Interviewer: The target is a bacterial single-stranded DNA-binding protein: MLNITATGNLVADPEQNTVQTSQGNLEVTKMRLLVNKKKGQEEIVTALDCSIWGNKGNPAMAYLKKGDQVTIAGAGNINTFTKQNGEAGASIEVNVQEYSLPPKPKEVNWQSSPRVPETNELPF

The starting design is a 73-residue minibinder: SEEEYKRRAMRIMEYMDERGQRRFMRYVRRLRRLLEKYRREGDPGKAEEVQRQRMEFLDDMEAIFAAAEAAAQ

Here is the predicted structure of the unmutated complex.
């Protein structure tokens, strides 16, 4: 089993689709992560095609957006194909088991805005 | 309890900007309406399934902010 842990930035908003399986309909949330690192004076960009199966993808759909930094962990696979120009291509596919936001600086003095709704304003 | 659910949701939203809070609340409202629908229709099996989804969503949302919460300590 190939395990991948990576931190990168989303290329676009996550997208969710329903896939028909032998065990019934299942939702899959797709997102593409770009992982940057420097190798000497070069910058290397690795793309991860991430899939989150079932309800675990709902937080991504609810909160994540293009450009967000995300840490993922899951089972990896390499998919190979032939590009339109005839060159060999490959993608790294990740079946995400866990994902989270990396730590980021707090803007505590400013972050009292936006306003958090009061309990009586909640729709539940 | 629904009060505990609301407190957890409010705590999660403290980590979000305004856009994130709106998107989060949209999903919360959708699941609550679905729960209310199945309870009105007298379908306790589907109502229980939706309630599990509501709780799972909160658990999963809390998990994605776990690293940020730890760094704040």
């Amino acid at each position: 089993m190939l395990n991948i842990t990576a931190t990168g930035n989303l290329v676009a908003d996550p997208e969710q689709n329903t896939v028909q399986t032998s065990q019934g309909n299942l939702e899959v949330t797709k997102m593409r992560l770009l992982v940057n690192k420097k190798k000497g004076q070069e910058e290397i960009v690795t793309a991860l095609d991430c899939s989150i199966w079932g309800n675990k993808g709902n937080p991504a759909m609810a909160y994540l957006k293009k450009g967000d930094q995300v840490t993922i962990a899951g089972a990896g696979n390499i998919n190979t194909f032939t590009k339109q120009n005839g060159e060999a291509g490959a993608s790294i596919e990740v079946n995400v088991q866990e994902y989270s936001l990396p730590p980021k600086p707090k803007e505590v003095n400013w972050q009292s805005s936006p306003r958090v709704p009061e309990t009586n304003e909640l729709p539940f | 309890s629904e009060e505990e659910y609301k407190r957890r949701a409010m705590r999660i939203m403290e980590y979000m900007d305004e856009r994130g809070q709106r998107r989060f609340m949209r999903y919360v409202r959708r699941l609550r309406r679905l729960l209310e629908k199945y309870r009105r229709e007298g379908d306790p099996g589907k109502a229980e399934e939706v309630q599990r989804q509501r709780m799972e969503f909160l658990d999963d949302m809390e998990a994605i902010f776990a690293a940020a919460e730890a760094a704040a300590q």

Where do they meet?

Designer: The binder's first two helices hold the target's tail around Leu122 and Phe124. Its second and third helices cover the target's helical patch from Asn55 to Tyr63, and the third also follows target Tyr99 to Pro103. These structures and all the binding changes are computed, not measured. Each candidate mutates the working design, the best so far, and replaces it only if predicted to bind better.

Interviewer: How does M16Y/E56D/F57M/F65H compare with the starting design?

Designer: It is predicted to fall short, with no reliable placement. Originally, binder Met16 and Phe65 touch target Tyr63, Phe57 covers target Pro59, and Glu56 hydrogen-bonds to target Asn55. Polar histidine may suit that greasy surface poorly, but no mutation is isolated.

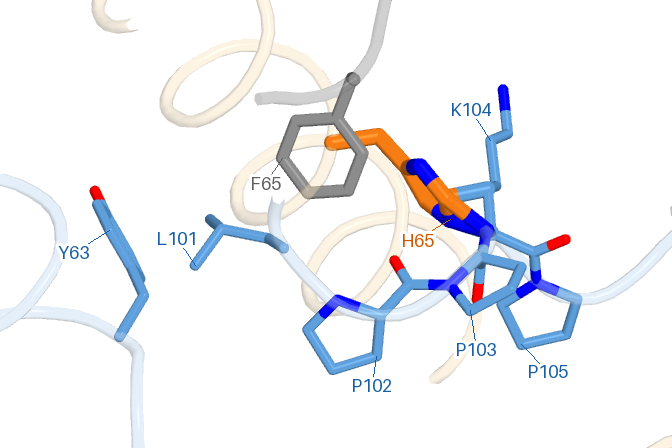
F65H near target Tyr63 and Leu101, with the old side chain gray, the new one orange and target residues blue. In every panel, a dashed line is a polar contact in that particular model; the discussion ignores those that don't recur across predictions.

Interviewer: What happens to binding with M25V?

Designer: It is predicted to improve, so M25V is kept. On the second helix, methionine touches target Leu122 and Pro123, while valine touches Pro123 and Phe124. Binder Ala9 also gains contact with that phenylalanine, suggesting the shorter side chain lets the tail settle closer.

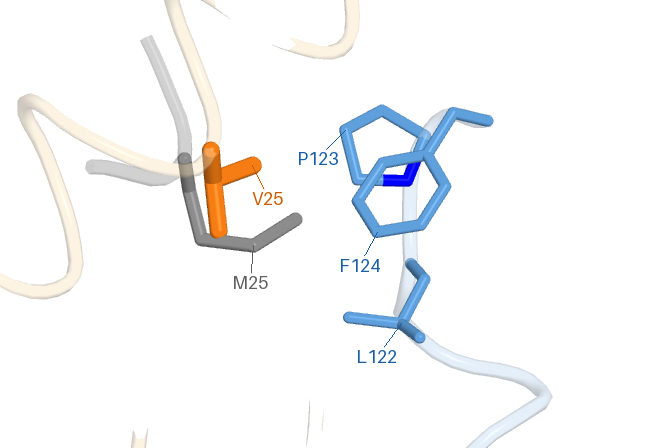
M25V beside target Leu122, Pro123 and Phe124.

Interviewer: Is E14L/Q21N/F65I/A71R a stronger binder or a weaker one?

Designer: A far weaker one in the predictions, with no dependable complex. Binder Glu14 normally touches target Val116, Ala71 touches target Pro103, and Gln21 only grazes the tail. Losing the binder's Phe65 ring is one possible cause.

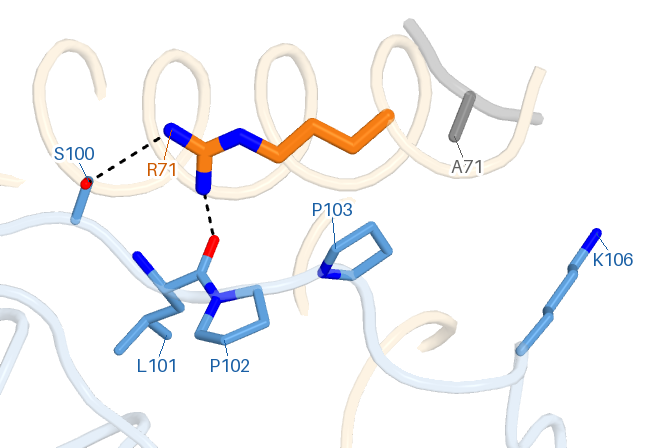
A71R near target Pro103 and Lys106.

Interviewer: How does M10W compare with the working design?

Designer: Its predicted affinity falls far short. Binder Met10, on the first helix, lies against target Thr119 and Leu122. Rigid, bulky tryptophan may not fit where flexible methionine does, though no trustworthy structure emerges to confirm that.

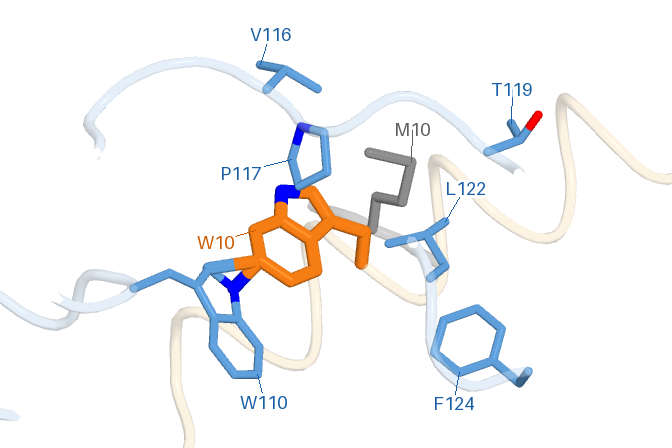
M10W near target Thr119, Leu122 and Phe124.

Interviewer: What does A68G do to binding?

Designer: Modelled binding deteriorates. Either residue only brushes the target near Leu101, yet the binder shifts, and its Met10 and Met13 lose their hold on the tail. Glycine may loosen the third helix in this sequence context.

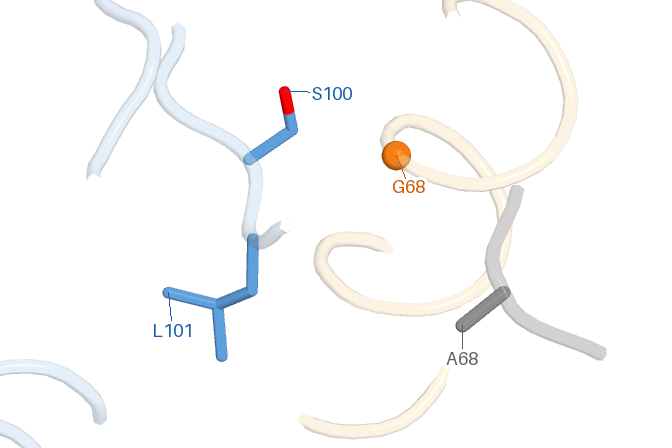
A68G near target Ser100 and Leu101, with the old binder laid onto the new pose.

Interviewer: Is K6M/Y27F/I64A/A68G stronger or weaker?

Designer: Far stronger, by prediction, and all four mutations carry forward. Binder Met6 keeps lysine's packing against target Leu122 and Phe124 without its hydrogen bond. Phe27 likewise gives up a hydrogen bond to target Asn58 but adds contact with target Met61. Ala64 keeps the backbone bond to target Leu101 and now packs there instead of on Tyr99.

Binder Tyr15 also gains contact with target Pro103 and a backbone bond to Lys104. Smaller side chains may allow a closer approach, but A68G is unfavorable alone, so the credit belongs to the combination.

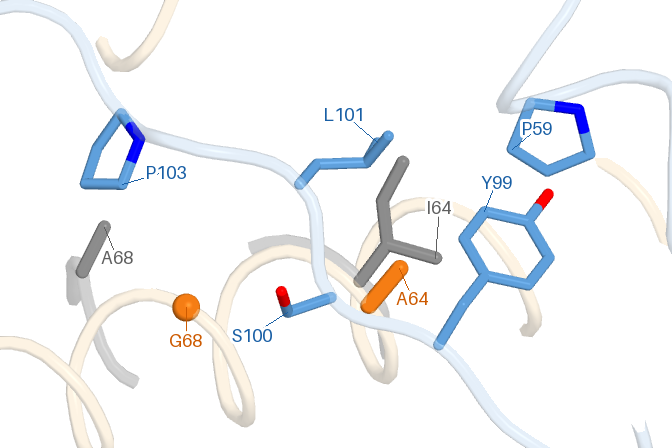
I64A and A68G near target Tyr99, Ser100, Leu101 and Pro103.

Interviewer: How does R23D/F27Y/A67F/A71Q measure up?

Designer: It is expected to trail the working design. Binder Phe67 spreads over the target's strands around Thr71 and Tyr99, but Asp23 loses arginine's hydrogen bond to target Met61, and Ala64 loses its backbone bond to target Leu101. The added packing apparently fails to compensate.

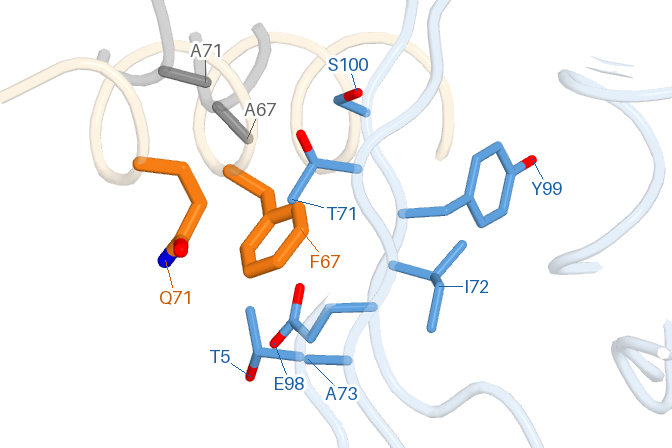
A67F and A71Q near target Thr71, Glu98 and Tyr99.

Interviewer: What happens with Y15Q/Q21I/G68W/E69V?

Designer: Binding is predicted to weaken. Binder Trp68 gains contacts along target Ser100 to Pro103. However, Gln15 keeps only the backbone bond, losing tyrosine's packing on target Pro103, and Val69 cannot make glutamate's salt bridge to target Lys106. Those losses may outweigh the gain.

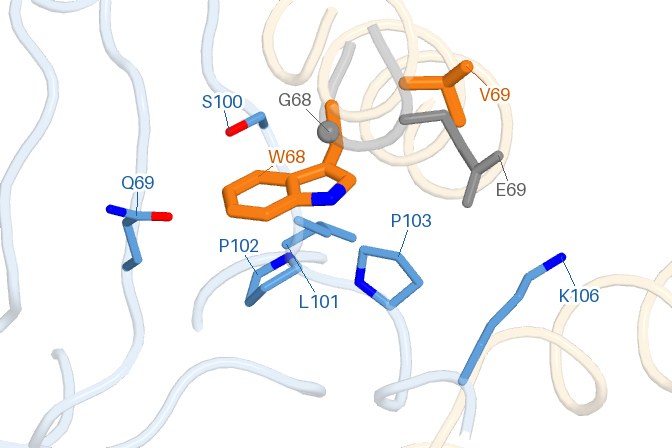
G68W and E69V near target Leu101, Pro103 and Lys106.

Interviewer: Which describes M10N/D60E, stronger or weaker?

Designer: Much weaker, as modelled. Binder Asn10 trades packing on target Leu122 for a hydrogen bond to the Val116 backbone. Glu60 touches target Lys56 but lacks aspartate's salt bridge. Lost hydrophobic contact is a plausible cause, though the two mutations are not separated.

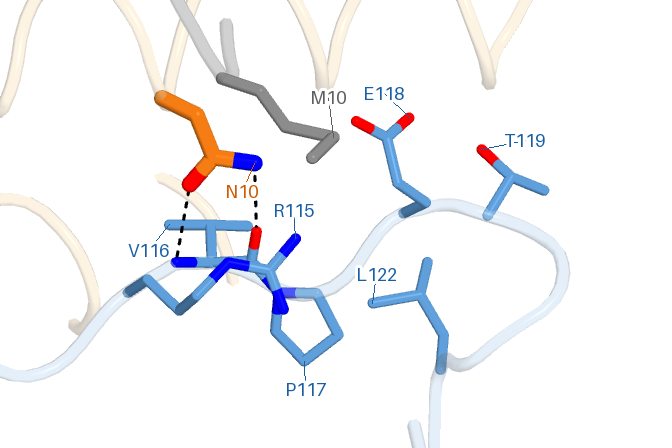
M10N near target Val116 and Leu122.

Interviewer: How does A9G/P44E compare?

Designer: It falls far below the working design in predicted affinity, and its placement is uncertain. Neither binder position steadily touches the target in the working design, so contacts do not explain this. Both mutations could disturb the binder's helices.

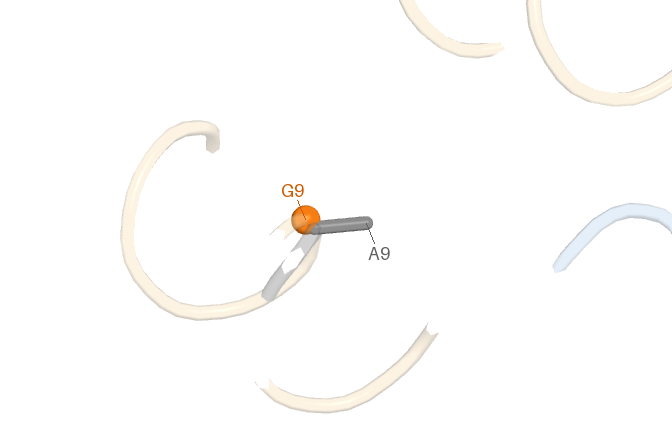
A9G laid onto the earlier design's pose, with no target residue close enough to draw.

Interviewer: What happens to binding with M6I/A67I?

Designer: Computed binding deteriorates sharply. Binder Ile6 still touches target Leu122 and Phe124, but Ile67 loses alanine's contact with target Ser100, and Phe65 leaves target Pro102. These modest changes hardly explain so large a drop.

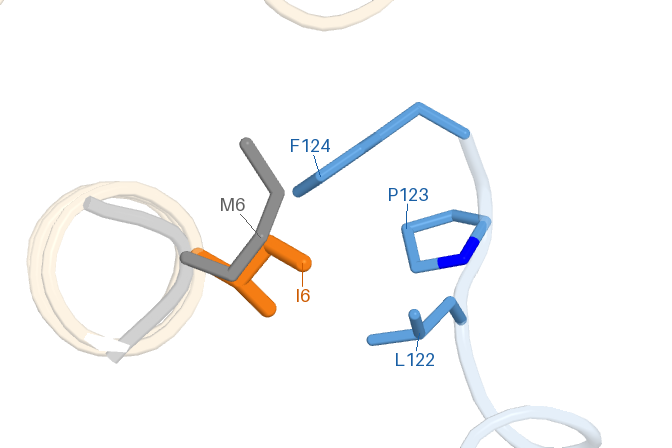
M6I beside target Leu122, Pro123 and Phe124.

Interviewer: Is E56M/E69M stronger or weaker?

Designer: Weaker, the predictions say. The binder's glutamates offer a hydrogen bond to target Asn55 and a salt bridge to Lys106. Methionine keeps neither, and binder Asp60 also loses its bridge to target Lys56. New packing by Met69 on target Pro103 seems insufficient.

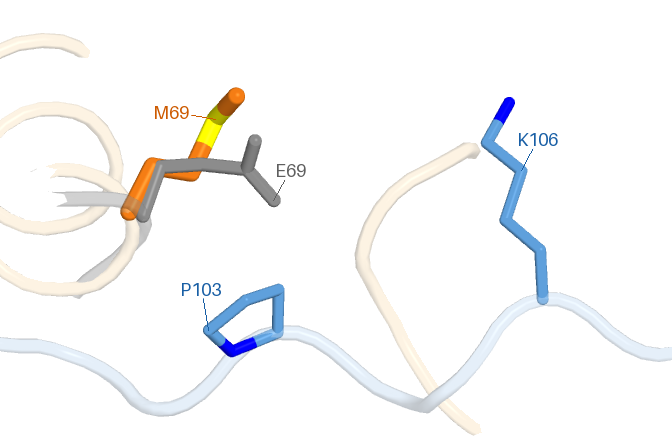
E69M near target Pro103 and Lys106.

Interviewer: How does E56K/D60E fare against the working design?

Designer: It is predicted to fall far short, with no convincing bound arrangement. Binder Glu56 and Asp60 normally face target Asn55 and Lys56. A lysine there could repel the target's own, though D60E may contribute too.

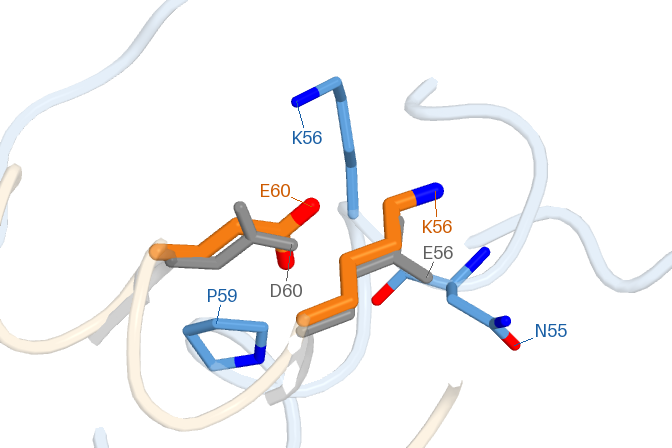
D60E and E56K laid onto the earlier design's pose, near target Asn55, Lys56 and Pro59.

Interviewer: What does Y15R/D17N/Q21E/D60E do?

Designer: Binding is expected to worsen greatly. Binder Arg15 loses the ring packing on target Pro103, and Asn17, in a loop, loses aspartate's salt bridge to target Lys65. Glu60 does bridge to target Lys56 here, so keeping that pairing is apparently not enough.

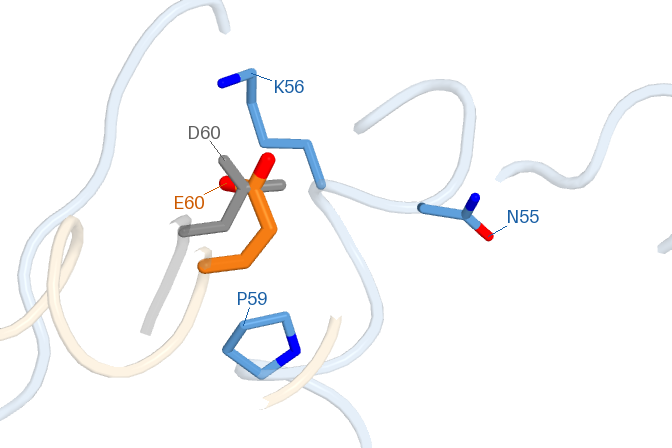
D60E beside target Asn55, Lys56 and Pro59.

Interviewer: Is Q21R/A63R a stronger binder or a weaker one?

Designer: A stronger one by prediction, and it becomes the working design. Neither original residue steadily touches the target. Binder Arg63 grazes target Glu98, perhaps attracted by its charge, and Ala64 gains packing on target Tyr99. Yet Arg21 sits near the target's like-charged Lys104, and binder Asp60 loses its salt bridge, so contacts explain the gain only partly.

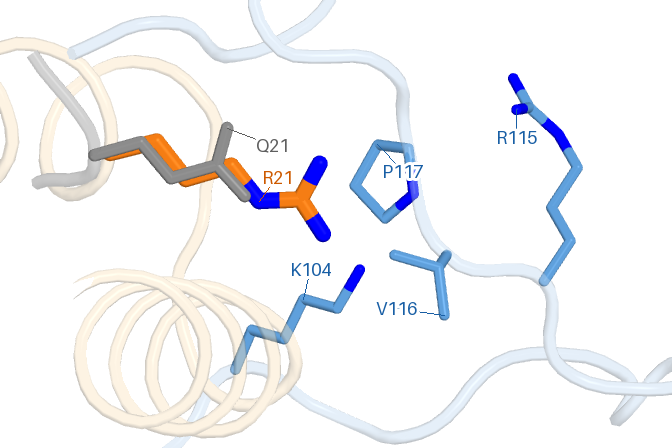
Q21R near target Lys104 and Arg115.

Interviewer: How does A9L/F65I compare?

Designer: Its computed affinity is far lower, and no reliable complex appears. Binder Ala9 rests against target Phe124, where leucine may crowd it. Binder Phe65 spans target Tyr63 and Leu101 to Pro103, a reach isoleucine probably lacks.

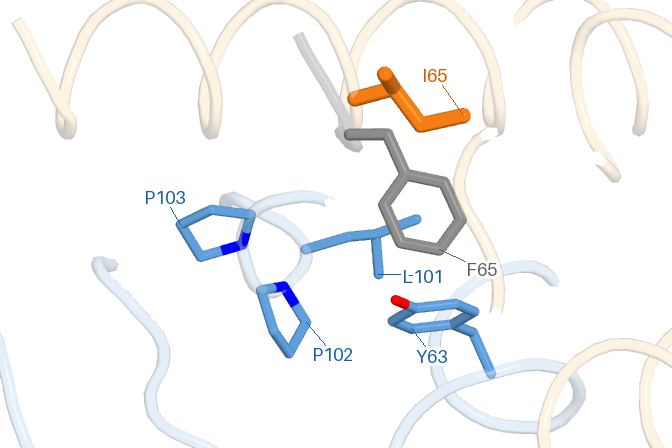
F65I near target Tyr63, Leu101, Pro102 and Pro103.

Interviewer: What happens with R7H/F57W/F65M/E69R?

Designer: Predicted binding drops steeply, leaving the placement unresolved. Binder Arg7 has no steady target contact, but tryptophan may overfill Phe57's place against target Asn58, Pro59 and Ala62. The binder also loses its Phe65 ring, and Arg69 could repel target Lys106. None can be blamed individually.

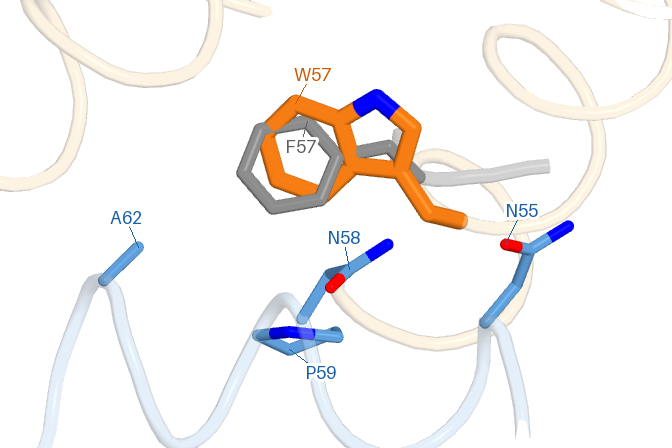
F57W near target Asn58, Pro59 and Ala62.

Interviewer: Which candidate is best overall?

Designer: The one carrying K6M/Q21R/M25V/Y27F/A63R/I64A/A68G, predicted to bind far better than the start: SEEEYMRRAMRIMEYMDERGRRRFVRFVRRLRRLLEKYRREGDPGKAEEVQRQRMEFLDDMERAFAAGEAAAQ

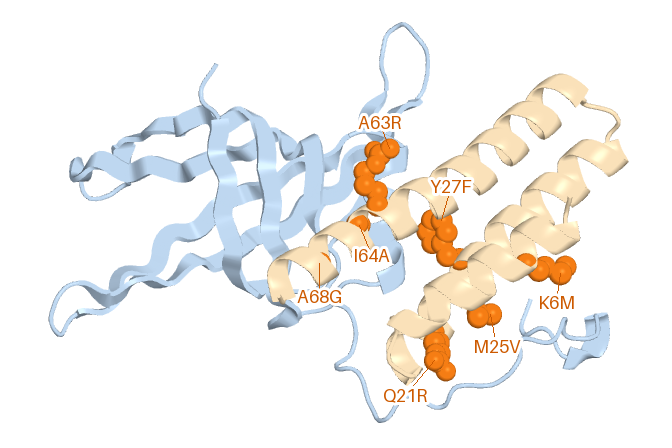
The final complex, with the target pale blue, the binder pale orange and side chains that differ from the start as orange spheres.

Interviewer: What does this target want from a binder?

Designer: The predictions favor a hydrophobic cradle for target Leu122 to Phe124, built from small or flexible side chains: binder Met6, Ala9, Met10, Met13, Val25 and Val28. Single mutations support valine over methionine at 25 and methionine over tryptophan at 10.

They also favor binder Phe27 and Phe57 against the target's helical patch, Phe65 between target Tyr63 and Leu101, and Tyr15 on target Pro103. Binder Ala64 and Tyr15 add backbone bonds to target Leu101 and Lys104, while acidic Asp17 and Glu56 meet target Lys65 and Asn55. The best design keeps binder positions 64, 67 and 68 small and has arginines at 21 and 63.

The predictions discourage replacing binder Phe65, lengthening Asp60, or adding bulk at 67 or 68, even when that adds contacts. Those warnings come from combined mutations, so each remains an inference.